Scientist: Which surface of the target does the binder cover?

Colleague: A largely helical face of a J domain-containing protein from flowering plants (Mesangiospermae). All structures and outcomes here come from computational prediction, not from an assay.

Scientist: Here is the target: MGADYYKVLGVDRGAGDDDLKKAYRKLAMRWHPDKNSTNKKEAETKFKEISVAYEVARPSLSLCICCQD

And the starting binder: MSRARKRRFLRMLRRLDRRIRRLMRIAREHRLSAELMESLTIARMNNGILMEIVSEAREGVPGAISDEETEDGIRANMRYVRGLRAAVRAQQ

Structure prediction before any mutation:
């Protein structure tokens, strides 16, 4: 089954592009390592999880191919 | 987001990407800690997603994501990378 990337971002599976971007930005700011100095390692783990979830869930999967470089 | 602001944000993000890639090369060449390399990878991933969000922003339309929130995200990543640069220098 793997992770439910929409659940990780806190949005419905039918969320539009703007909703996905807003969810990512809100969570990225909440868990950004710069904003969580008391638990930086946990914040980095969450930040990576959120970033991966967004990259997979976004509507343009063709951009993931460019990340292979 | 205005056209001028979009260009400014992309310049900031592109410059930051170059800095992150340079730090990653240094960390690799000097065999610095895996933890530091992981942190640099996280910074680069965030920077790339921010570049995508800014590139796709509609000109002249206040989106669901405000310009202020976008700038805050860029600056937070800039501060994070500044700390990583210090860590790279400390491990060299």
């Amino acid at each position: 089954m793997g992770a439910d990337y929409y659940k990780v971002l806190g949005v419905d599976r039918g969320a539009g592009d703007d909703d996905l971007k807003k969810a990512y930005r809100k969570l990225a700011m909440r868990w950004h390592p710069d904003k969580n100095s008391t638990n930086k390692k946990e914040a980095e783990t969450k930040f990576k999880e959120i970033s991966v979830a967004y990259e997979v869930a976004r509507p343009s999967l063709s951009l993931c191919i460019c990340c292979q470089d | 987001m205005s056209r001028a602001r979009k260009r400014r944000f992309l310049r900031m993000l592109r410059r930051l990407d170059r800095r992150i890639r340079r730090l990653m090369r240094i960390a690799r060449e000097h065999r610095l800690s895996a933890e530091l390399m992981e942190s640099l990878t996280i910074a680069r991933m965030n920077n790339g997603i921010l570049m995508e969000i800014v590139s796709e922003a509609r000109e002249g339309v206040p989106g669901a994501i405000s310009d202020e929130e976008t700038e805050d995200g860029i600056r937070a990543n800039m501060r994070y990378v500044r700390g990583l640069r210090a860590a790279v220098r400390a491990q060299q």

The first round combines binder changes E29R, N46Y and I53M. Glu29 has no steady contact. On the target, Asn46 hydrogen-bonds to Tyr24 and touches Phe47, while Ile53 meets Arg25. What is your verdict?

Colleague: Favourable; predicted binding rises sharply, making this the current lead. Tyr46, on the binder's second helix, lies against target Ala28, Met29, His32, Pro33 and Phe47 and hydrogen-bonds to the backbone there. Met53 still meets Arg25, and Arg29 makes no contact. The ring probably helps, though it isn't tested alone.

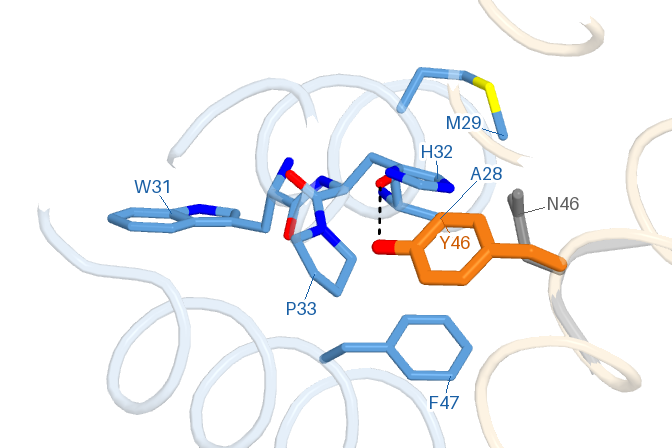
N46Y (old side chain gray, new orange) beside target Ala28, His32, Pro33 and Phe47 (blue). Each close-up shows one of several predicted models, with close polar atoms joined by dashes; the discussion ignores those that don't recur across predictions.

Scientist: How do E56Y, D72A and Y80N look? Glu56 forms salt bridges with target Lys21 and Arg25, Asp72 grazes Lys35, and Tyr80 covers His32 and Pro33 while hydrogen-bonding to Glu44.

Colleague: Poor; modelled binding deteriorates badly. Tyr56 only brushes Arg25, Ala72 touches nothing, and Asn80 keeps just His32. Lost charge pairing and lost aromatic packing could both contribute.

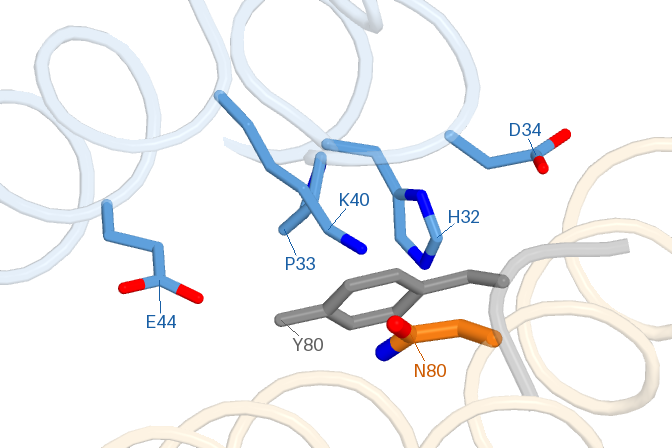
Y80N near target His32, Pro33 and Glu44.

Scientist: Take E35F, E56I and R79E. Glu35 skims target Lys41, Glu56 pairs with Lys21 and Arg25, and Arg79 with Asp34. Is binding more or less avid?

Colleague: Much less, the prediction says. Phe35 finds no partner, Ile56 cannot pair charges, and Glu79 puts an acid near Asp34, a likely mismatch.

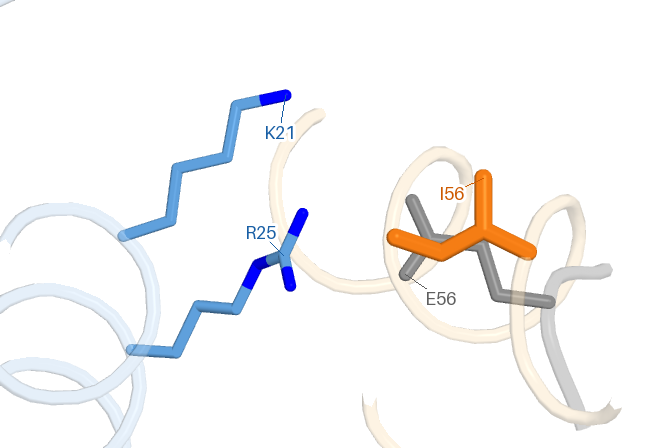
E56I with target Lys21 and Arg25.

Scientist: Do I42V, Y46I and E56L strengthen the hold? Ile42 rests on target Glu44, Phe47 and Lys48, Tyr46 spans Ala28 to Pro33, and Glu56 has its salt bridges.

Colleague: No, computed binding gets far weaker. Val42 trades Glu44 for Pro33, Ile46 loses Ala28, Met29 and the backbone bonds, and Leu56 forms no bridges. Greasy side chains alone seem insufficient.

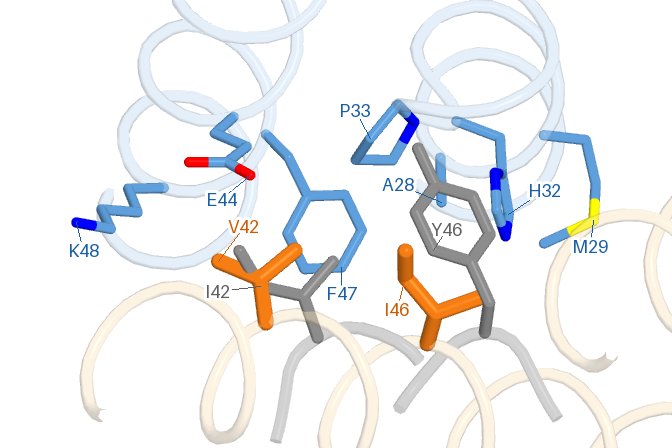
Y46I and I42V near target His32, Pro33, Phe47 and Lys48.

Scientist: Your verdict on E56L, G73A and R79M? Glu56 and Arg79 make their salt bridges, and Gly73 grazes target Lys35.

Colleague: Unfavourable; predicted binding drops steeply. Ala73 adds little, Leu56 and Met79 hardly reach their partners, and binder Tyr46 loses its backbone bonds. The missing charges are plausible causes.

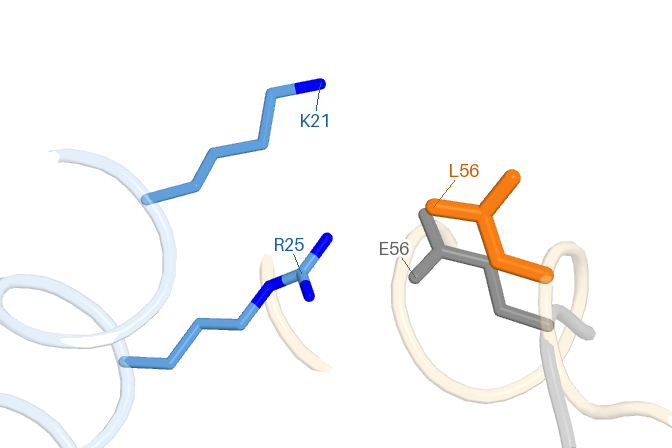
E56L with target Lys21 and Arg25.

Scientist: How about L50F with N77R? Leu50 leans on target Met29, and Asn77 hydrogen-bonds to His32.

Colleague: Very poor in the model, which cannot place the binder reliably. Either larger side chain might crowd the interface, but there are no trustworthy contacts to check.

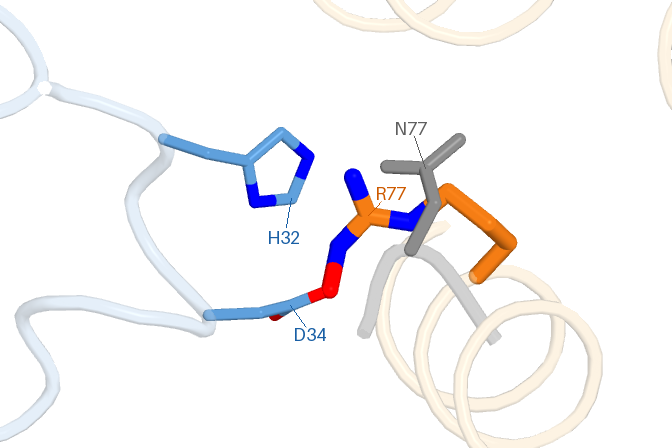
N77R near target His32 and Asp34.

Scientist: Asp72 skims target Lys35, and Arg79 pairs with Asp34. After D72L and R79K, is binding more avid?

Colleague: Less avid, by prediction. Leu72 makes no contact, and Lys79 touches Asp34 without a salt bridge. Arginine's reach and forked tip may matter beyond its charge.

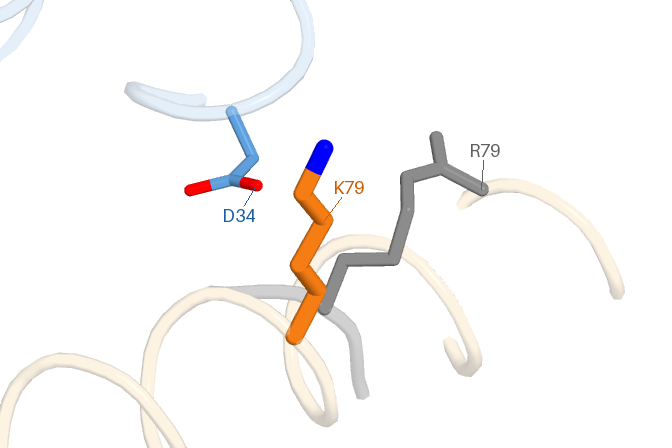
R79K with target Asp34.

Scientist: Do R3K and Y46F strengthen binding? Arg3 has no target partner, while Tyr46 both packs and bonds to the target's backbone.

Colleague: No, predicted binding stays roughly where it was, so the current lead stands. Lys3 touches nothing. Phe46 lacks the hydrogen bonds but keeps Ala28, His32, Pro33 and Phe47, suggesting that the ring matters more than the hydroxyl.

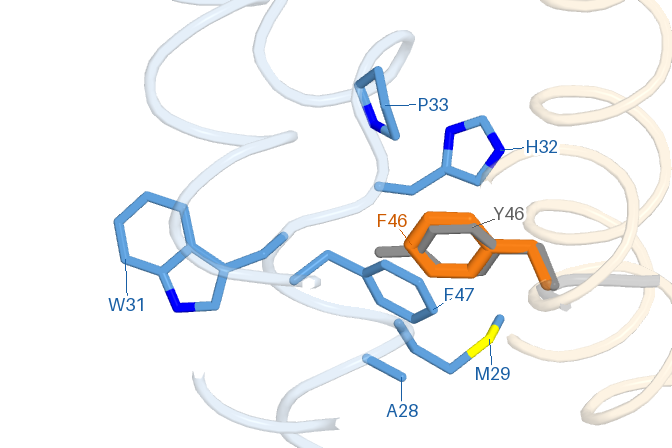
Y46F among target Ala28, His32, Pro33 and Phe47.

Scientist: What about Y46K and D72E? Tyr46 occupies that same patch, and Asp72 grazes target Lys35.

Colleague: Unfavourable; computed binding falls a long way, and no dependable placement emerges. A flexible, charged lysine probably cannot replace a flat ring against Pro33 and Phe47.

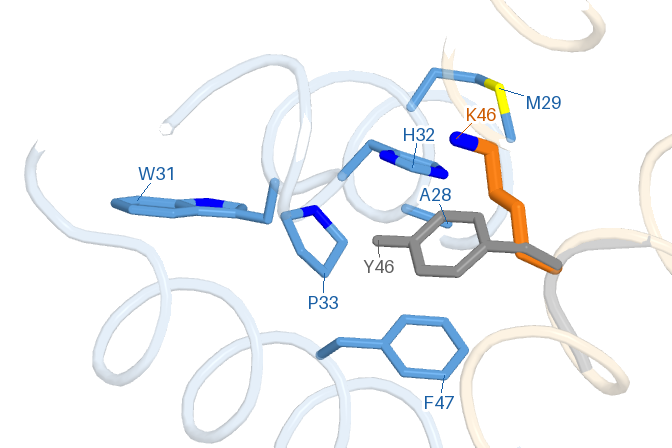
Y46K, overlaid on the earlier pose, near target His32, Pro33 and Phe47.

Scientist: How do E38F, E56A and N77E look? Glu38 pairs with target Lys48, Glu56 with Lys21 and Arg25, and Asn77 bonds to His32.

Colleague: Poor; modelled binding is far worse, and the binder shifts. Phe38 lies on Lys48 and Val52, Glu77 still bonds to His32, and Ala56 touches nothing. The new packing apparently cannot offset the lost salt bridges.

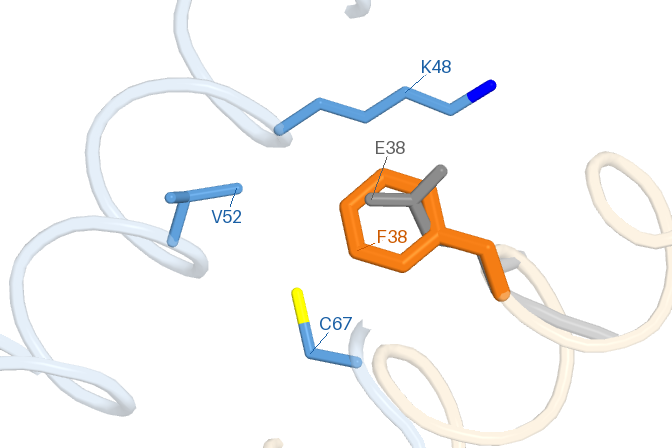
E38F with target Lys48 and Val52.

Scientist: In the current lead, Glu52 pairs with target Arg25, and Asn77 bonds to His32. More or less avid after E52Y and N77L?

Colleague: Far less, it is predicted, with no credible docked position. Both changes remove polar pairings, though contacts cannot show which matters.

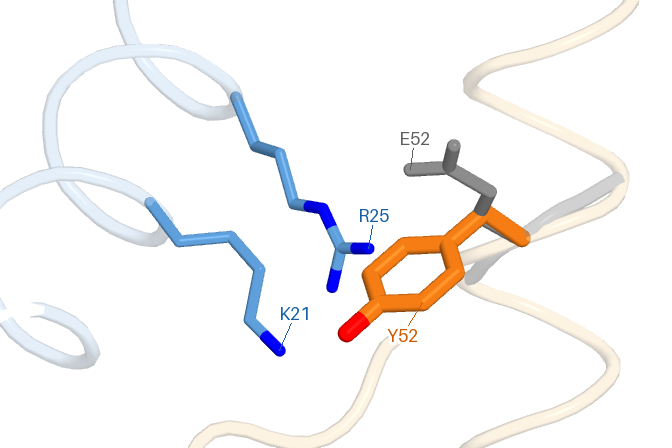
E52Y, overlaid on the earlier pose, near target Lys21 and Arg25.

Scientist: Do Y46S and R79L tighten the hold? Tyr46 sits against target His32, Pro33 and Phe47, and Arg79 pairs with Asp34.

Colleague: No, predicted binding weakens greatly, and the binder moves. Of Tyr46's partners, Ser46 keeps only Phe47, while Leu79 scarcely reaches Asp34. Serine seems too small to anchor the helix.

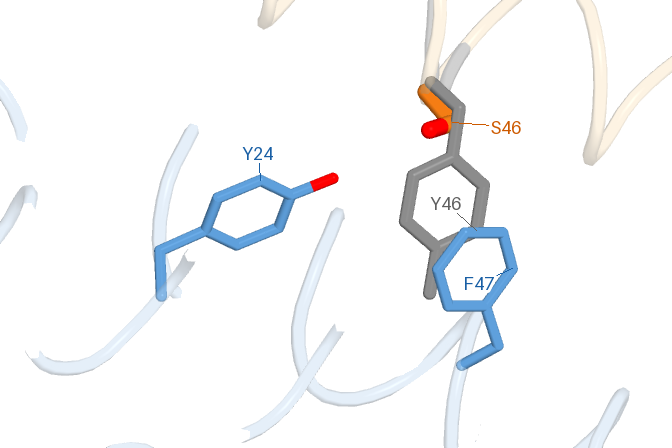
Y46S with target Tyr24 and Phe47.

Scientist: Your verdict on M45F, A64G and A76G? Met45 touches target Phe47, Ala64 brushes Lys26, and Ala76 meets His32 and Lys35.

Colleague: Unfavourable; computed binding goes far down. Phe45 adds target Ser51, Leu63 and Ile65, but both glycines lose contact. Gly76 may also loosen the binder's third helix.

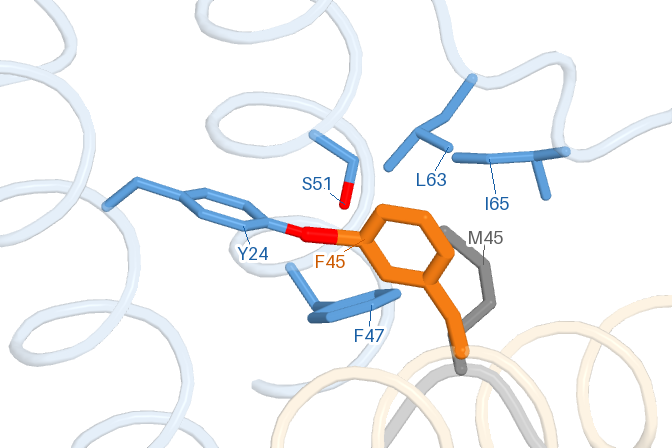
M45F with target Phe47, Ser51, Leu63 and Ile65.

Scientist: How do E38D and N47D look? Glu38 lies along target Lys48 in a salt bridge, and binder Asn47 has no steady contact.

Colleague: Promising; predicted binding improves, and both changes enter the current lead. Asp38 keeps the bridge, while Asp47 touches nothing. The contacts don't explain the gain, though extra negative charge might suit this basic surface.

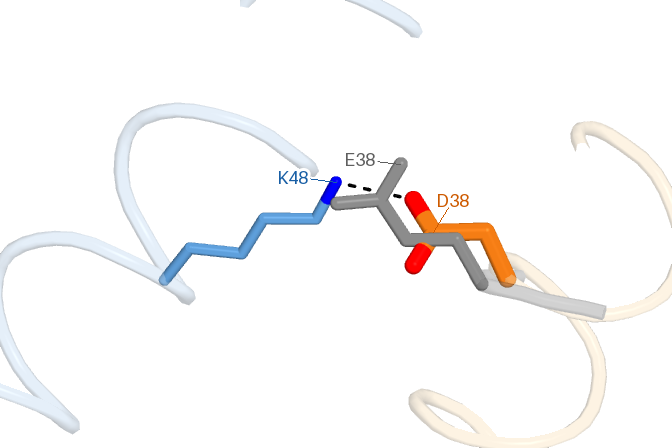
E38D with target Lys48.

Scientist: Take E52R, E56N and D72P. Both glutamates pair with target Arg25, Glu56 also with Lys21, and Asp72 skims Lys35. More or less avid?

Colleague: Much less, in the model. Arg52 brings positive charge close to Arg25, probably repelling it, and Asn56 makes no bridges. Pro72 has no contact and may distort its helix.

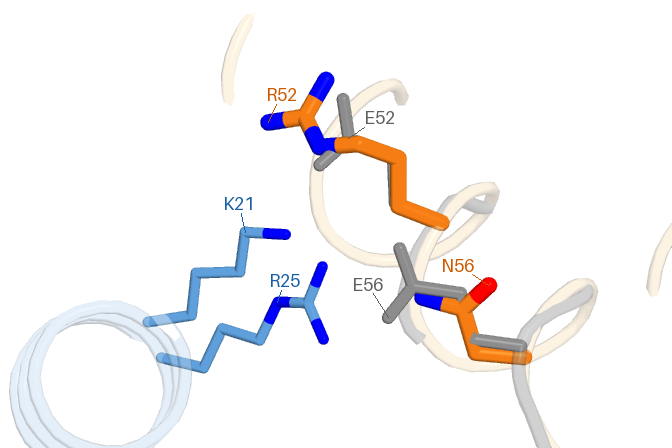
E52R and E56N with target Lys21 and Arg25.

Scientist: Do E35Y, G73E and Y80G strengthen binding? Glu35 now pairs with target Lys41, Gly73 grazes Met29 and Lys35, and Tyr80 contacts His32, Pro33 and Glu44.

Colleague: No, predicted binding is far weaker, and the binder sits differently. Glu73 gains a bridge to Lys35, but Tyr35 loses Lys41 and Gly80 only brushes Asp34. Uncovering His32 and Pro33 is probably costly.

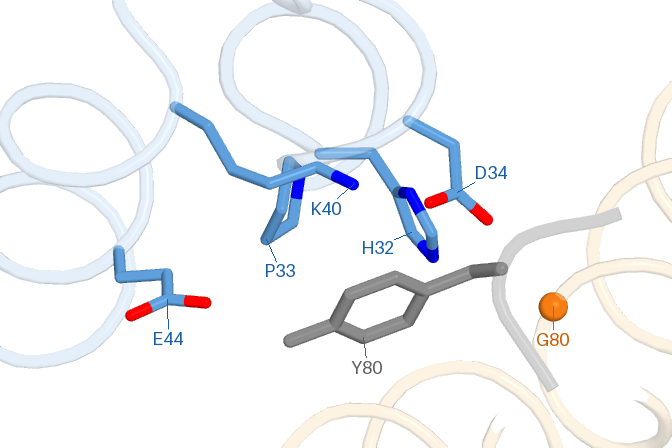
Y80G near target His32, Pro33 and Glu44.

Scientist: What of G73W and R79Y? Gly73 hardly touches target Met29 and Lys35, while Arg79 pairs with Asp34.

Colleague: Unfavourable; modelled binding goes down. Trp73 settles against Met29, His32 and Lys35, but Tyr79 only skims Asp34. The lost bridge may outweigh the added packing.

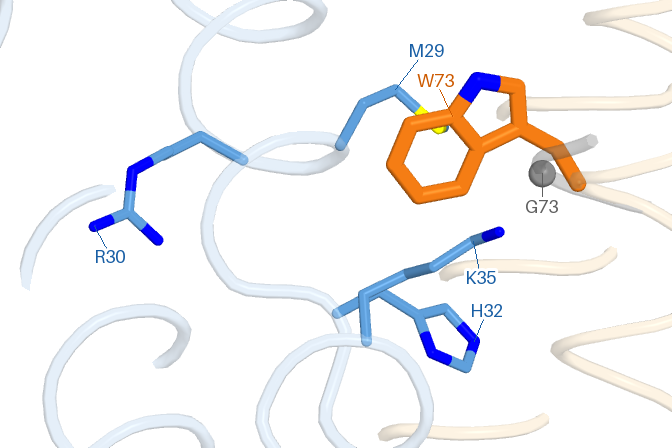
G73W with target Met29, His32 and Lys35.

Scientist: How do L50F and E68D look? Leu50 rests on target Met29, and Glu68 has no steady partner.

Colleague: Promising; computed binding improves, giving a new current lead. Phe50 stays on Met29, Asp68 touches nothing, and the binder's loop residue Ile65 gains Arg25, Lys26 and Met29. Better packing around the methionine may help. In hindsight, N77R looks the likelier problem in its pairing with L50F.

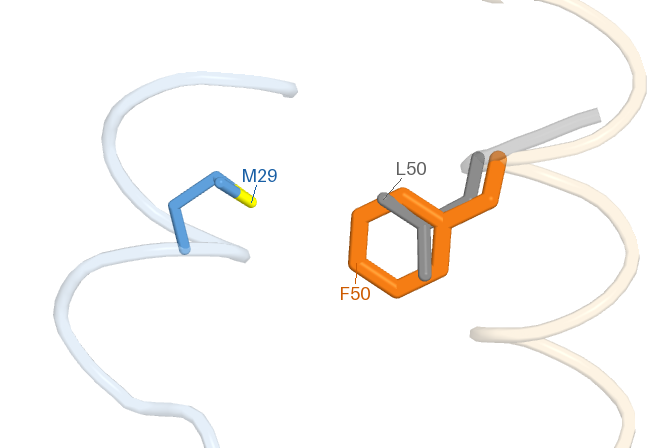
L50F with target Met29.

Scientist: Glu52 pairs with target Arg25, and Met53 lies against it. After E52Q and M53L, is binding more or less avid?

Colleague: Apparently neither; predicted binding looks unchanged, and the current lead stays. Gln52 hydrogen-bonds to Arg25 and Leu53 packs against it, so a neutral polar partner seems adequate at 52.

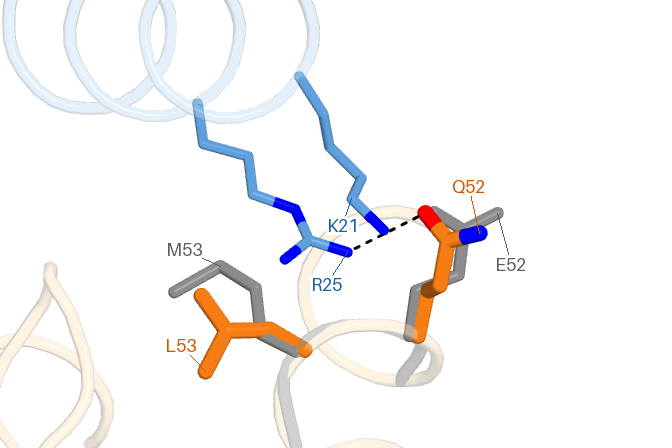
E52Q and M53L near target Lys21 and Arg25.

Scientist: Which design is best overall?

Colleague: The one carrying E29R, E38D, N46Y, N47D, L50F, I53M and E68D, predicted to bind far better than the start: MSRARKRRFLRMLRRLDRRIRRLMRIARRHRLSAELMDSLTIARMYDGIFMEMVSEAREGVPGAISDDETEDGIRANMRYVRGLRAAVRAQQ

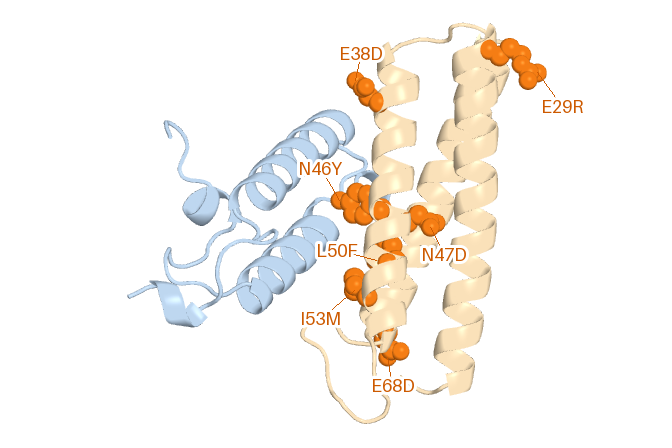
The final complex, with the target pale blue, the binder pale orange and changed side chains as orange spheres.

Scientist: So what does this target want?

Colleague: The predictions favour an aromatic ring at binder position 46 against target His32, Pro33 and Phe47, with Tyr80 alongside. Hydrophobic side chains at 42, 45 and 49 cover Phe47, while Phe50 covers Met29.

Around that core, they favour acids at 35, 38 and 56, facing target Lys41, Lys48 and the Lys21–Arg25 pair. Position 52 suits glutamate or glutamine, 77 asparagine for His32, and 79 arginine for Asp34.

They disfavour non-aromatic residues at 46, like charges facing each other, glycines replacing helical contact residues, and trading salt bridges for bulk. Since the changes came in groups, each position's share remains an inference.